Mutating a nanobody against an AsnC/Lrp ligand-binding domain protein

The target is an AsnC/Lrp ligand-binding domain protein from Alphaproteobacteria: MTNGLHRHGAFDHYAAQTTLQEISMKPIFVQLQCAPGKTYDVADAIYQTELVSELYSTSGDYDLLLKVYIEEGQDIGKFINDNIANIPGIVRSLTTLTFKAF

The starting binder is a nanobody: EVQLVESGGGVVQPGGSLRLSCAASGFIFKNRSMYWYRQAAGIERELIAAITLFGTIKYVDSVKGRFTISRDNSENTMYLQMNSLRAEDTGLYYCARQRPNVGGLPPTERFLSWGQGTLVTVSS

Predicted complex (target, then binder):
Amino acid sequence: MTNGLHRHGAFDHYAAQTTLQEISMKPIFVQLQCAPGKTYDVADAIYQTELVSELYSTSGDYDLLLKVYIEEGQDIGKFINDNIANIPGIVRSLTTLTFKAF
Amino acid sequence: EVQLVESGGGVVQPGGSLRLSCAASGFIFKNRSMYWYRQAAGIERELIAAITLFGTIKYVDSVKGRFTISRDNSENTMYLQMNSLRAEDTGLYYCARQRPNVGGLPPTERFLSWGQGTLVTVSS
Repeated sequence: MTNGLHRHGAFDHYAAQTTLQEISMKPIFVQLQCAPGKTYDVADAIYQTELVSELYSTSGDYDLLLKVYIEEGQDIGKFINDNIANIPGIVRSLTTLTFKAF
Repeated sequence: EVQLVESGGGVVQPGGSLRLSCAASGFIFKNRSMYWYRQAAGIERELIAAITLFGTIKYVDSVKGRFTISRDNSENTMYLQMNSLRAEDTGLYYCARQRPNVGGLPPTERFLSWGQGTLVTVSS
């Protein structure tokens, strides 16, 4: 039975059992409040990091919403501080961890 | 234009060593997980080693203890040190990087960028 991704030749099941398992990555969501007039500058800087999978402008108390995949077990706070929070124009951030996708 | 250029392949006797390099350009190397795959004739490519942007290293069992993956982010280069080579290690060795995820697509092997490969032949 195929799962719809692809088909394998006669050796594929054995080869798949000897290959490295996919590294576990989980999404987190980061909301950014930007200084007045800085939202598009911050969004461009975020986009250019090549670290985010999705980036949206939003209504409400925050201006931007990011979806970022993080390897399980990583220091999320350090990652955000080193790659996101250092961008000029960010007033504050809120990081939302995820536990399970339904 | 993403470019991945493998080098360092060659012919070596069983028990020998080779060091492969993957020179990368056209993307922010430090922000991408990087992978080594190999392909023997007549079978699909298999993932053999990974080094993530977070520094985590993983190997398939068949190469653990013999191969060492590393990266130099200042030189945009990934390496594979291959020791105690065996005939079954013969094949084309490819480096790969995961494409940035945009629009919500999950990371999968389908979204890899590939080099052209470097040939490793282990024979007596």

The site combines a loop near the target's N terminus, T18 to I23, a stretch from Q48 to S53, and a patch formed by M25, Y69, I70, E71, Q74 and F79. The binder's CDR1 lies against target T49, E50 and L51. CDR2 covers target I23 and most of the patch, CDR3 reaches target S53 and Y69, and the framework meets target L20.

Numbering is sequential along each chain and follows no antibody scheme. All structures and binding outcomes here are computational predictions, and none has been measured. Each variant is made from the baseline, the best design so far, and compared with it.

1. K30N/T56H. Binder K30 in CDR1 only grazes target N83, while T56 in CDR2 rests against target E71 and hydrogen-bonds to it. The variant scores far below the baseline and cannot be placed reliably on the target. Histidine may be unable to reproduce threonine's bond to E71, although the two mutations are not separated here.

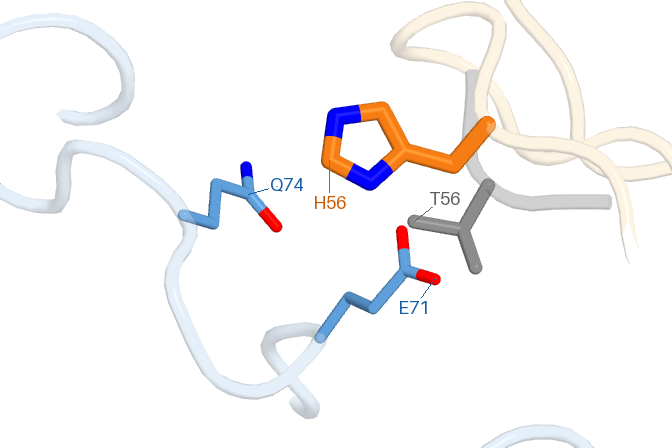
T56H beside target E71 and Q74, with the old side chain gray, the new one orange and target residues blue. Dashes in these pictures mark polar contacts in a single prediction; the text follows the consensus of the predictions, so the two can differ.

2. F54H. In CDR2, the binder's F54 ring nestles among target M25, I70, E71, Q74 and F79. Histidine makes a poorer predicted binder. No dependable pose emerges, but a smaller, more polar ring is plausibly a worse partner for the methionine, isoleucine and phenylalanine of this patch.

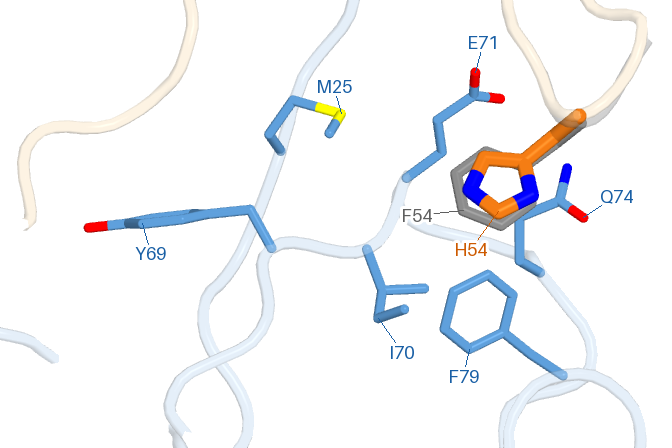
F54H among target M25, Y69, I70, E71, Q74 and F79.

3. N31T/F54I. Binder N31 in CDR1 hydrogen-bonds to the backbone of target T49 and leans on L51, while binder F54 occupies the patch around target F79. This pair falls far below the baseline, with no trustworthy arrangement of the complex. Threonine may not reach the backbone, and isoleucine lacks the ring's flat face; either could contribute.

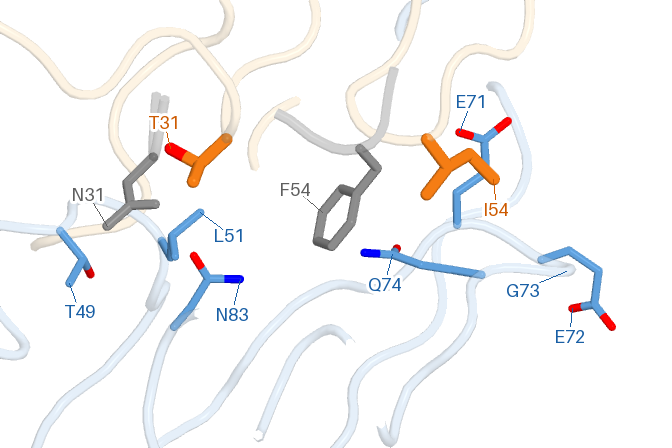
N31T and F54I, with target residues including T49, L51, E71 and Q74.

4. F54M/N101V. The binder ring that meets target M25 and F79 becomes methionine, and N101 in CDR3, which touches target S53, becomes valine. The result scores below the baseline, and its binding mode is uncertain. Keeping position 54 hydrophobic is not enough in this combination, though losing the amide at 101 could also be responsible.

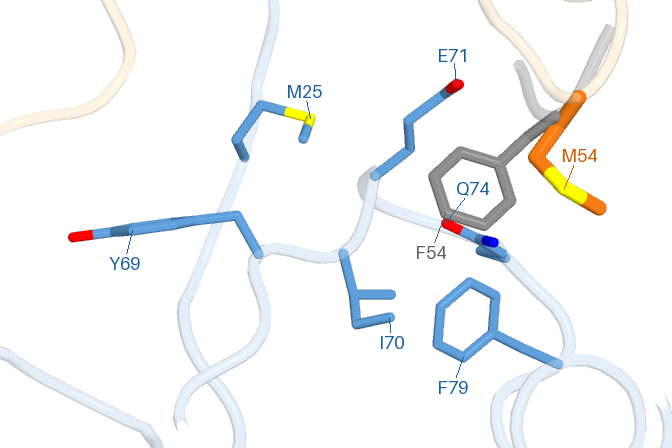
F54M with target M25, Y69, I70, E71, Q74 and F79.

5. I28T/N31Q. Both mutations are in CDR1. Binder I28 lies against target T49 and E50 and bonds to E50 through its own backbone, while N31 bonds to the backbone of target T49. The variant is a much poorer predicted binder, without a settled pose. Glutamine's extra methylene might misplace the amide, but its effect cannot be separated from that of I28T.

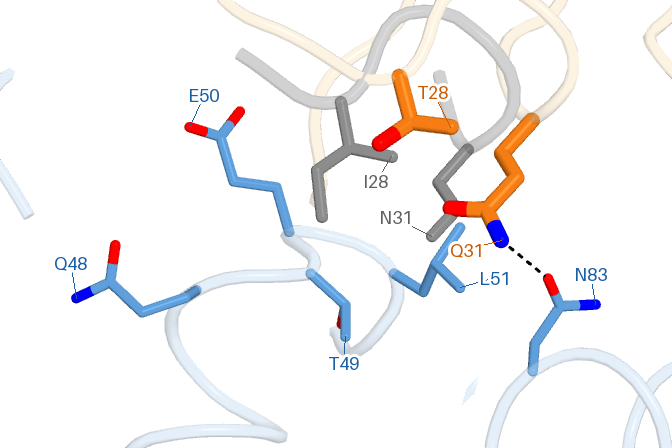
I28T and N31Q near target Q48, T49, E50, L51 and N83.

6. F54Y/Y59R. One mutation adds a hydroxyl to the binder ring beside target I70 and F79; the other replaces a CDR2 tyrosine that only brushes target L20. Together they score below the baseline. The pose is too uncertain to read, so the cost of burying a hydroxyl is just one possibility, alongside the new charge at 59.

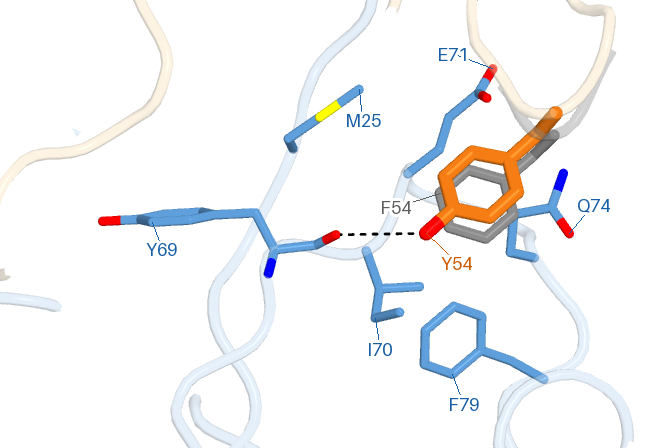
F54Y among target M25, Y69, I70, E71, Q74 and F79.

7. I28K. Binder I28, with its contacts to target T49 and E50, now changes alone. The variant scores about level with the baseline and is not carried forward. The pose shifts and the T49 contact goes, but K28 still lies against E50 and keeps the backbone hydrogen bond. That bond needs no particular side chain, which probably explains the tolerance. A positive charge near E50 brings no evident gain.

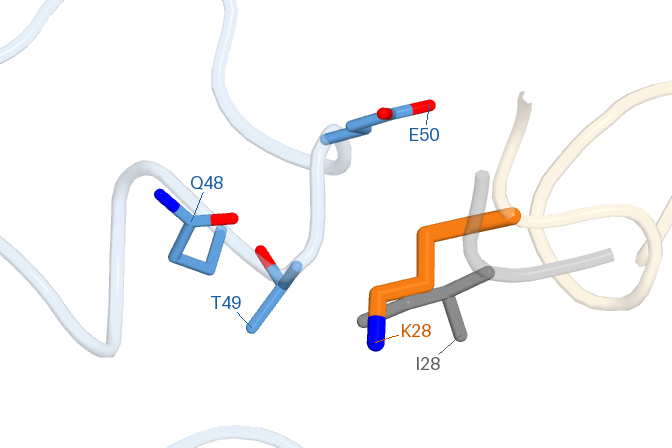
I28K next to target Q48, T49 and E50.

8. L53F/N101D. Binder L53 in CDR2 has only marginal contact with target L51, and binder N101 sits against target S53. Predicted binding is much poorer, and no convincing complex forms. The larger ring could crowd CDR2, or aspartate could be unwelcome near the target's acidic E50 and E54.

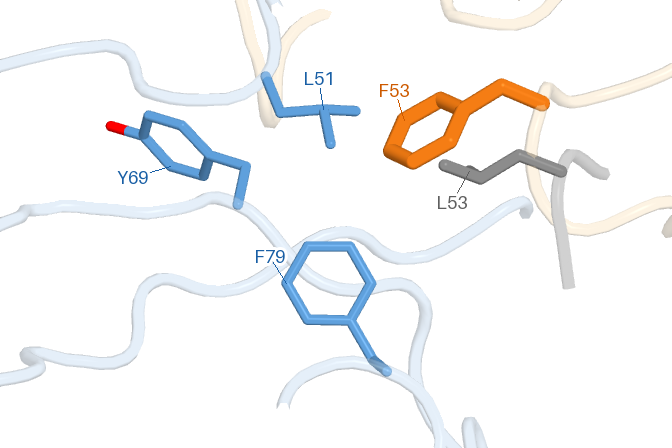
L53F with target L51, Y69 and F79.

9. R32Y/T52P. Binder R32 in CDR1 hydrogen-bonds to the backbone of target E50, while T52 in CDR2 touches target I23 and bonds to E71. The variant scores far below the baseline and has no reliable placement. Proline removes the hydroxyl and constrains the backbone close to binder F54, which seems a likely cost, but R32Y may contribute.

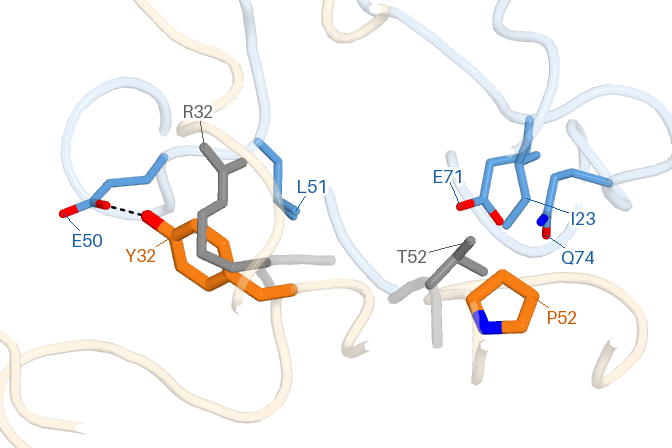
R32Y and T52P with target I23, E50, L51, E71 and Q74.

10. K58R/P100I. Binder K58 in CDR2 rests on target I23, and P100 in CDR3 just skims target E50. This variant scores above the baseline and replaces it. In a shifted pose, R58 spreads across target L20, Q21 and I23, while I100 makes no lasting target contact. Binder R32, T56 and V102 gain packing against target E50, I23 and Y69, respectively. Arginine's broad guanidinium group may suit the target loop, though replacing the proline could also let CDR3 settle differently.

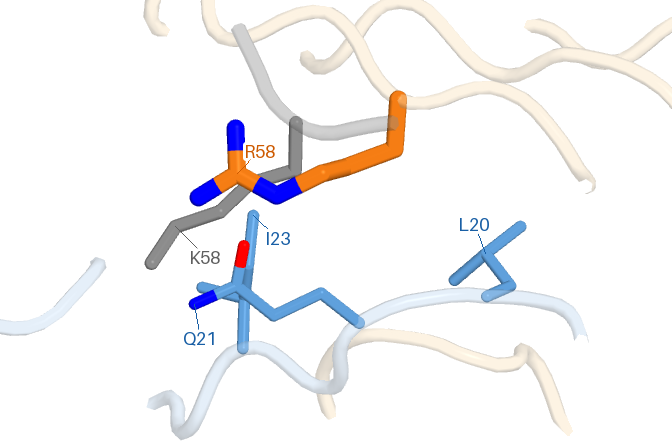
K58R alongside target L20, Q21 and I23.

11. S33P. Binder S33 in CDR1 has no persistent contact with the target. With proline there, the design scores below the new baseline. P33 makes no steady contact either, yet two CDR3 contacts disappear: V102 with target Y69, and L105 with target L20. The effect is presumably indirect, with proline altering backbone that supports the neighbouring loop.

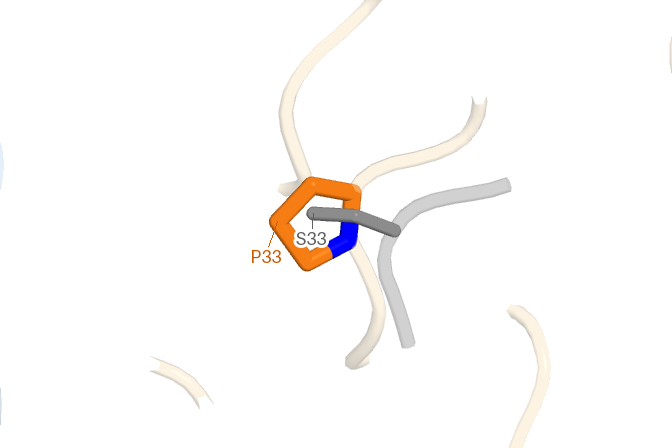
S33P, with no target residue near enough to be drawn.

12. T52V/F54H. In this baseline, binder T52 bonds to target E71, and F54 touches target I70, E71, Q74 and F79. The double mutant is a far poorer predicted binder, and its pose is unresolved. Valine has threonine's shape without its hydroxyl, so a lost bond may add to the cost of F54H. That is tentative, because F54H alone was tested on an earlier baseline.

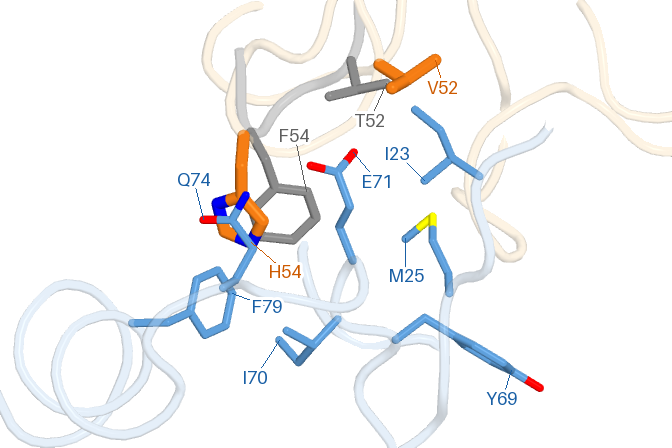
T52V and F54H laid onto the earlier design's pose, with target residues including I23, M25, E71 and F79.

13. V102N. Binder V102 in CDR3 sits against target Y69. Asparagine gives a better predicted binder, which becomes the baseline. N102 keeps the Y69 contact, and binder F54 regains its contact with target M25. An amide may suit a partly exposed position beside tyrosine better than valine does, although no new hydrogen bond appears to account for the gain.

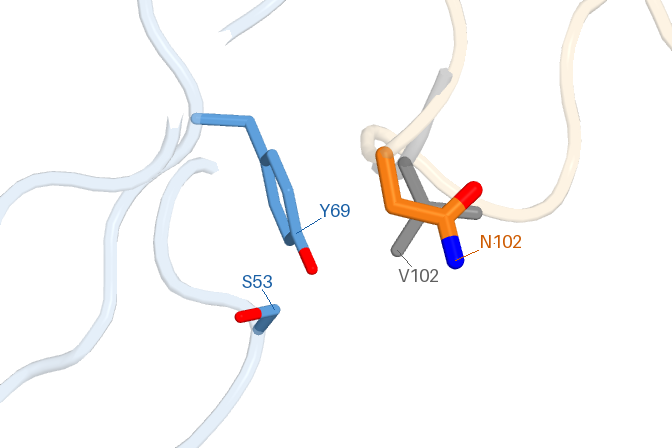
V102N near target S53 and Y69.

14. T52R/T56K. Both binder threonines hydrogen-bond to target E71, and T56 also touches target I23. The variant lands far below the baseline, with no credible docking. Positive charges beside a glutamate look attractive, but these long side chains probably cannot fit where two short, hydroxyl-bearing ones do.

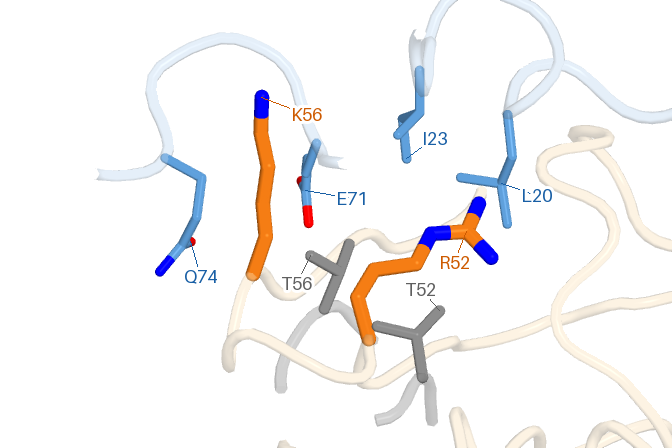
T52R and T56K with target L20, I23, E71 and Q74.

15. N101F. Binder N101 now makes only glancing contact with target M25, L51 and Y69. Phenylalanine scores far below the baseline. The pose moves, and F101 merely grazes target S53. Binder I28, T52 and T56 gain packing, but R32 loses its packing against target E50, R58 against Q21, and N102 against Y69. The ring apparently cannot be accommodated without rearranging the interface, so light contact need not mean spare room.

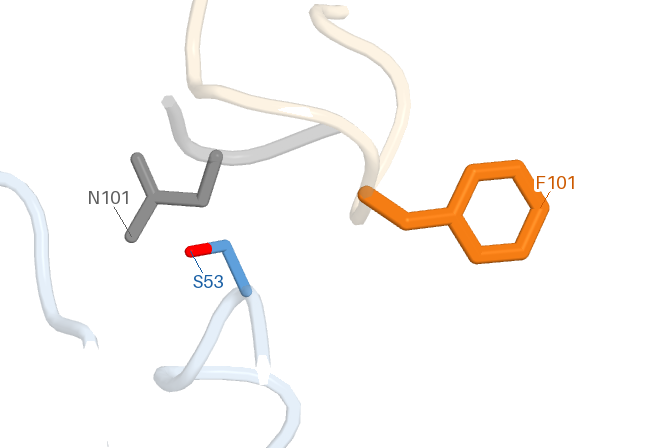
N101F near target S53, with the old binder laid onto the new pose.

16. T56Q. Binder T56 touches target I23 and hydrogen-bonds to E71. This single mutation yields a much poorer predicted binder. Q56 still touches both residues, but the hydrogen bond is gone, the pose shifts, and binder F54 loses target M25. A new salt bridge from binder R32 to target E50 and packing of binder T52 against E71 do not compensate. The position seems to need a short donor at the right distance from E71.

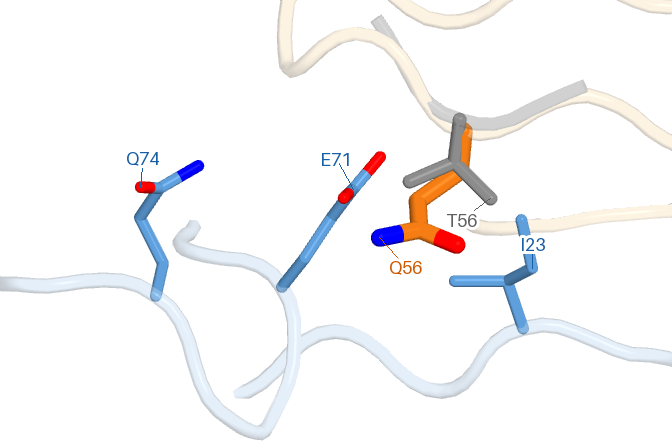
T56Q beside target I23, E71 and Q74.

17. T52K/N102I. Binder T52 supplies a hydrogen bond to target E71, and N102 lies against target Y69. The pair scores far below the baseline and leaves no interpretable pose. Lysine may disrupt the close fit at E71, while isoleucine restores the branched, nonpolar character that asparagine improved on at 102. Their shares of the loss are unknown.

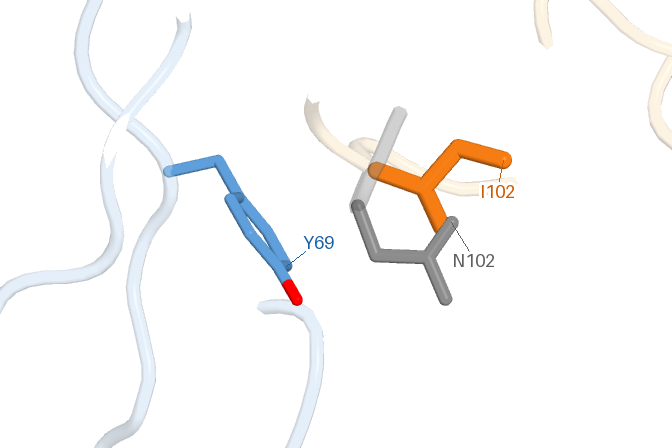
N102I next to target Y69.

18. R32T/R99T. Binder R32 lies against target E50 and bonds to its backbone, whereas R99 in CDR3 has no stable target contact. The variant scores above the baseline and is kept. Neither threonine contacts the target consistently, so the contacts do not explain the gain. They do suggest that the R32 hydrogen bond is dispensable, at least in this combination.

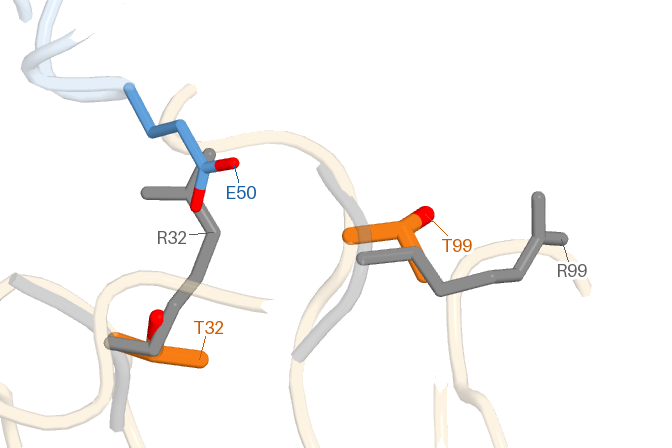
R32T and R99T with target E50.

The best design overall is variant 18, which carries R32T/K58R/R99T/P100I/V102N: EVQLVESGGGVVQPGGSLRLSCAASGFIFKNTSMYWYRQAAGIERELIAAITLFGTIRYVDSVKGRFTISRDNSENTMYLQMNSLRAEDTGLYYCARQTINNGGLPPTERFLSWGQGTLVTVSS

It scores far above the starting nanobody, and its interface is predicted with moderate confidence.

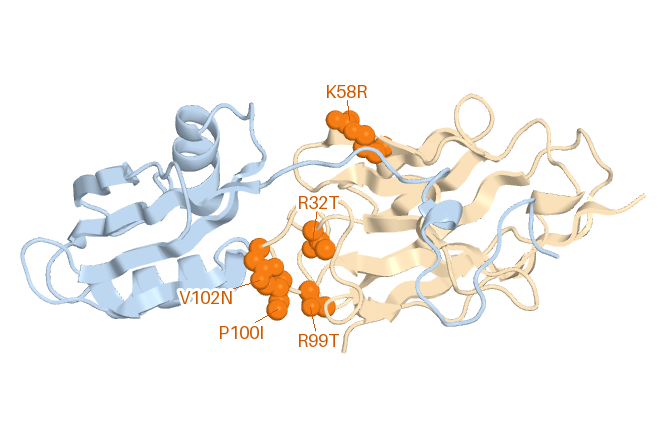
The whole final complex, with the target pale blue, the binder pale orange and side chains that differ from the start as orange spheres.

The predictions favor a binder anchored through CDR2. Phenylalanine at 54 covers the target patch around M25, I70 and F79, and threonines at 52 and 56 both hydrogen-bond to target E71. Every variant that changes one of these three scores lower, although position 52 is never changed alone. Beside them, arginine at 58, introduced together with I100, lies along the target's N-terminal loop, where the binder's hydrophobic L47, V60 and L105 gather around target L20.

Around that core, small amides are favored. Binder N31 and N101 bond to the backbone of target T49 and L51, respectively, and N102 meets target Y69; the evidence for N31 comes only from paired mutations. Binder position 28 bonds through its backbone and accepts either isoleucine or lysine, and the arginines at 32 and 99 can be replaced together by threonine.

The changes to avoid, on these predictions, are longer side chains at binder 52 and 56, even ones whose charge complements target E71, a polar ring at 54, a bulky ring at 101, and proline at 33. The modelled site favors a nonpolar aromatic anchor surrounded by short, well-placed hydrogen-bonding groups.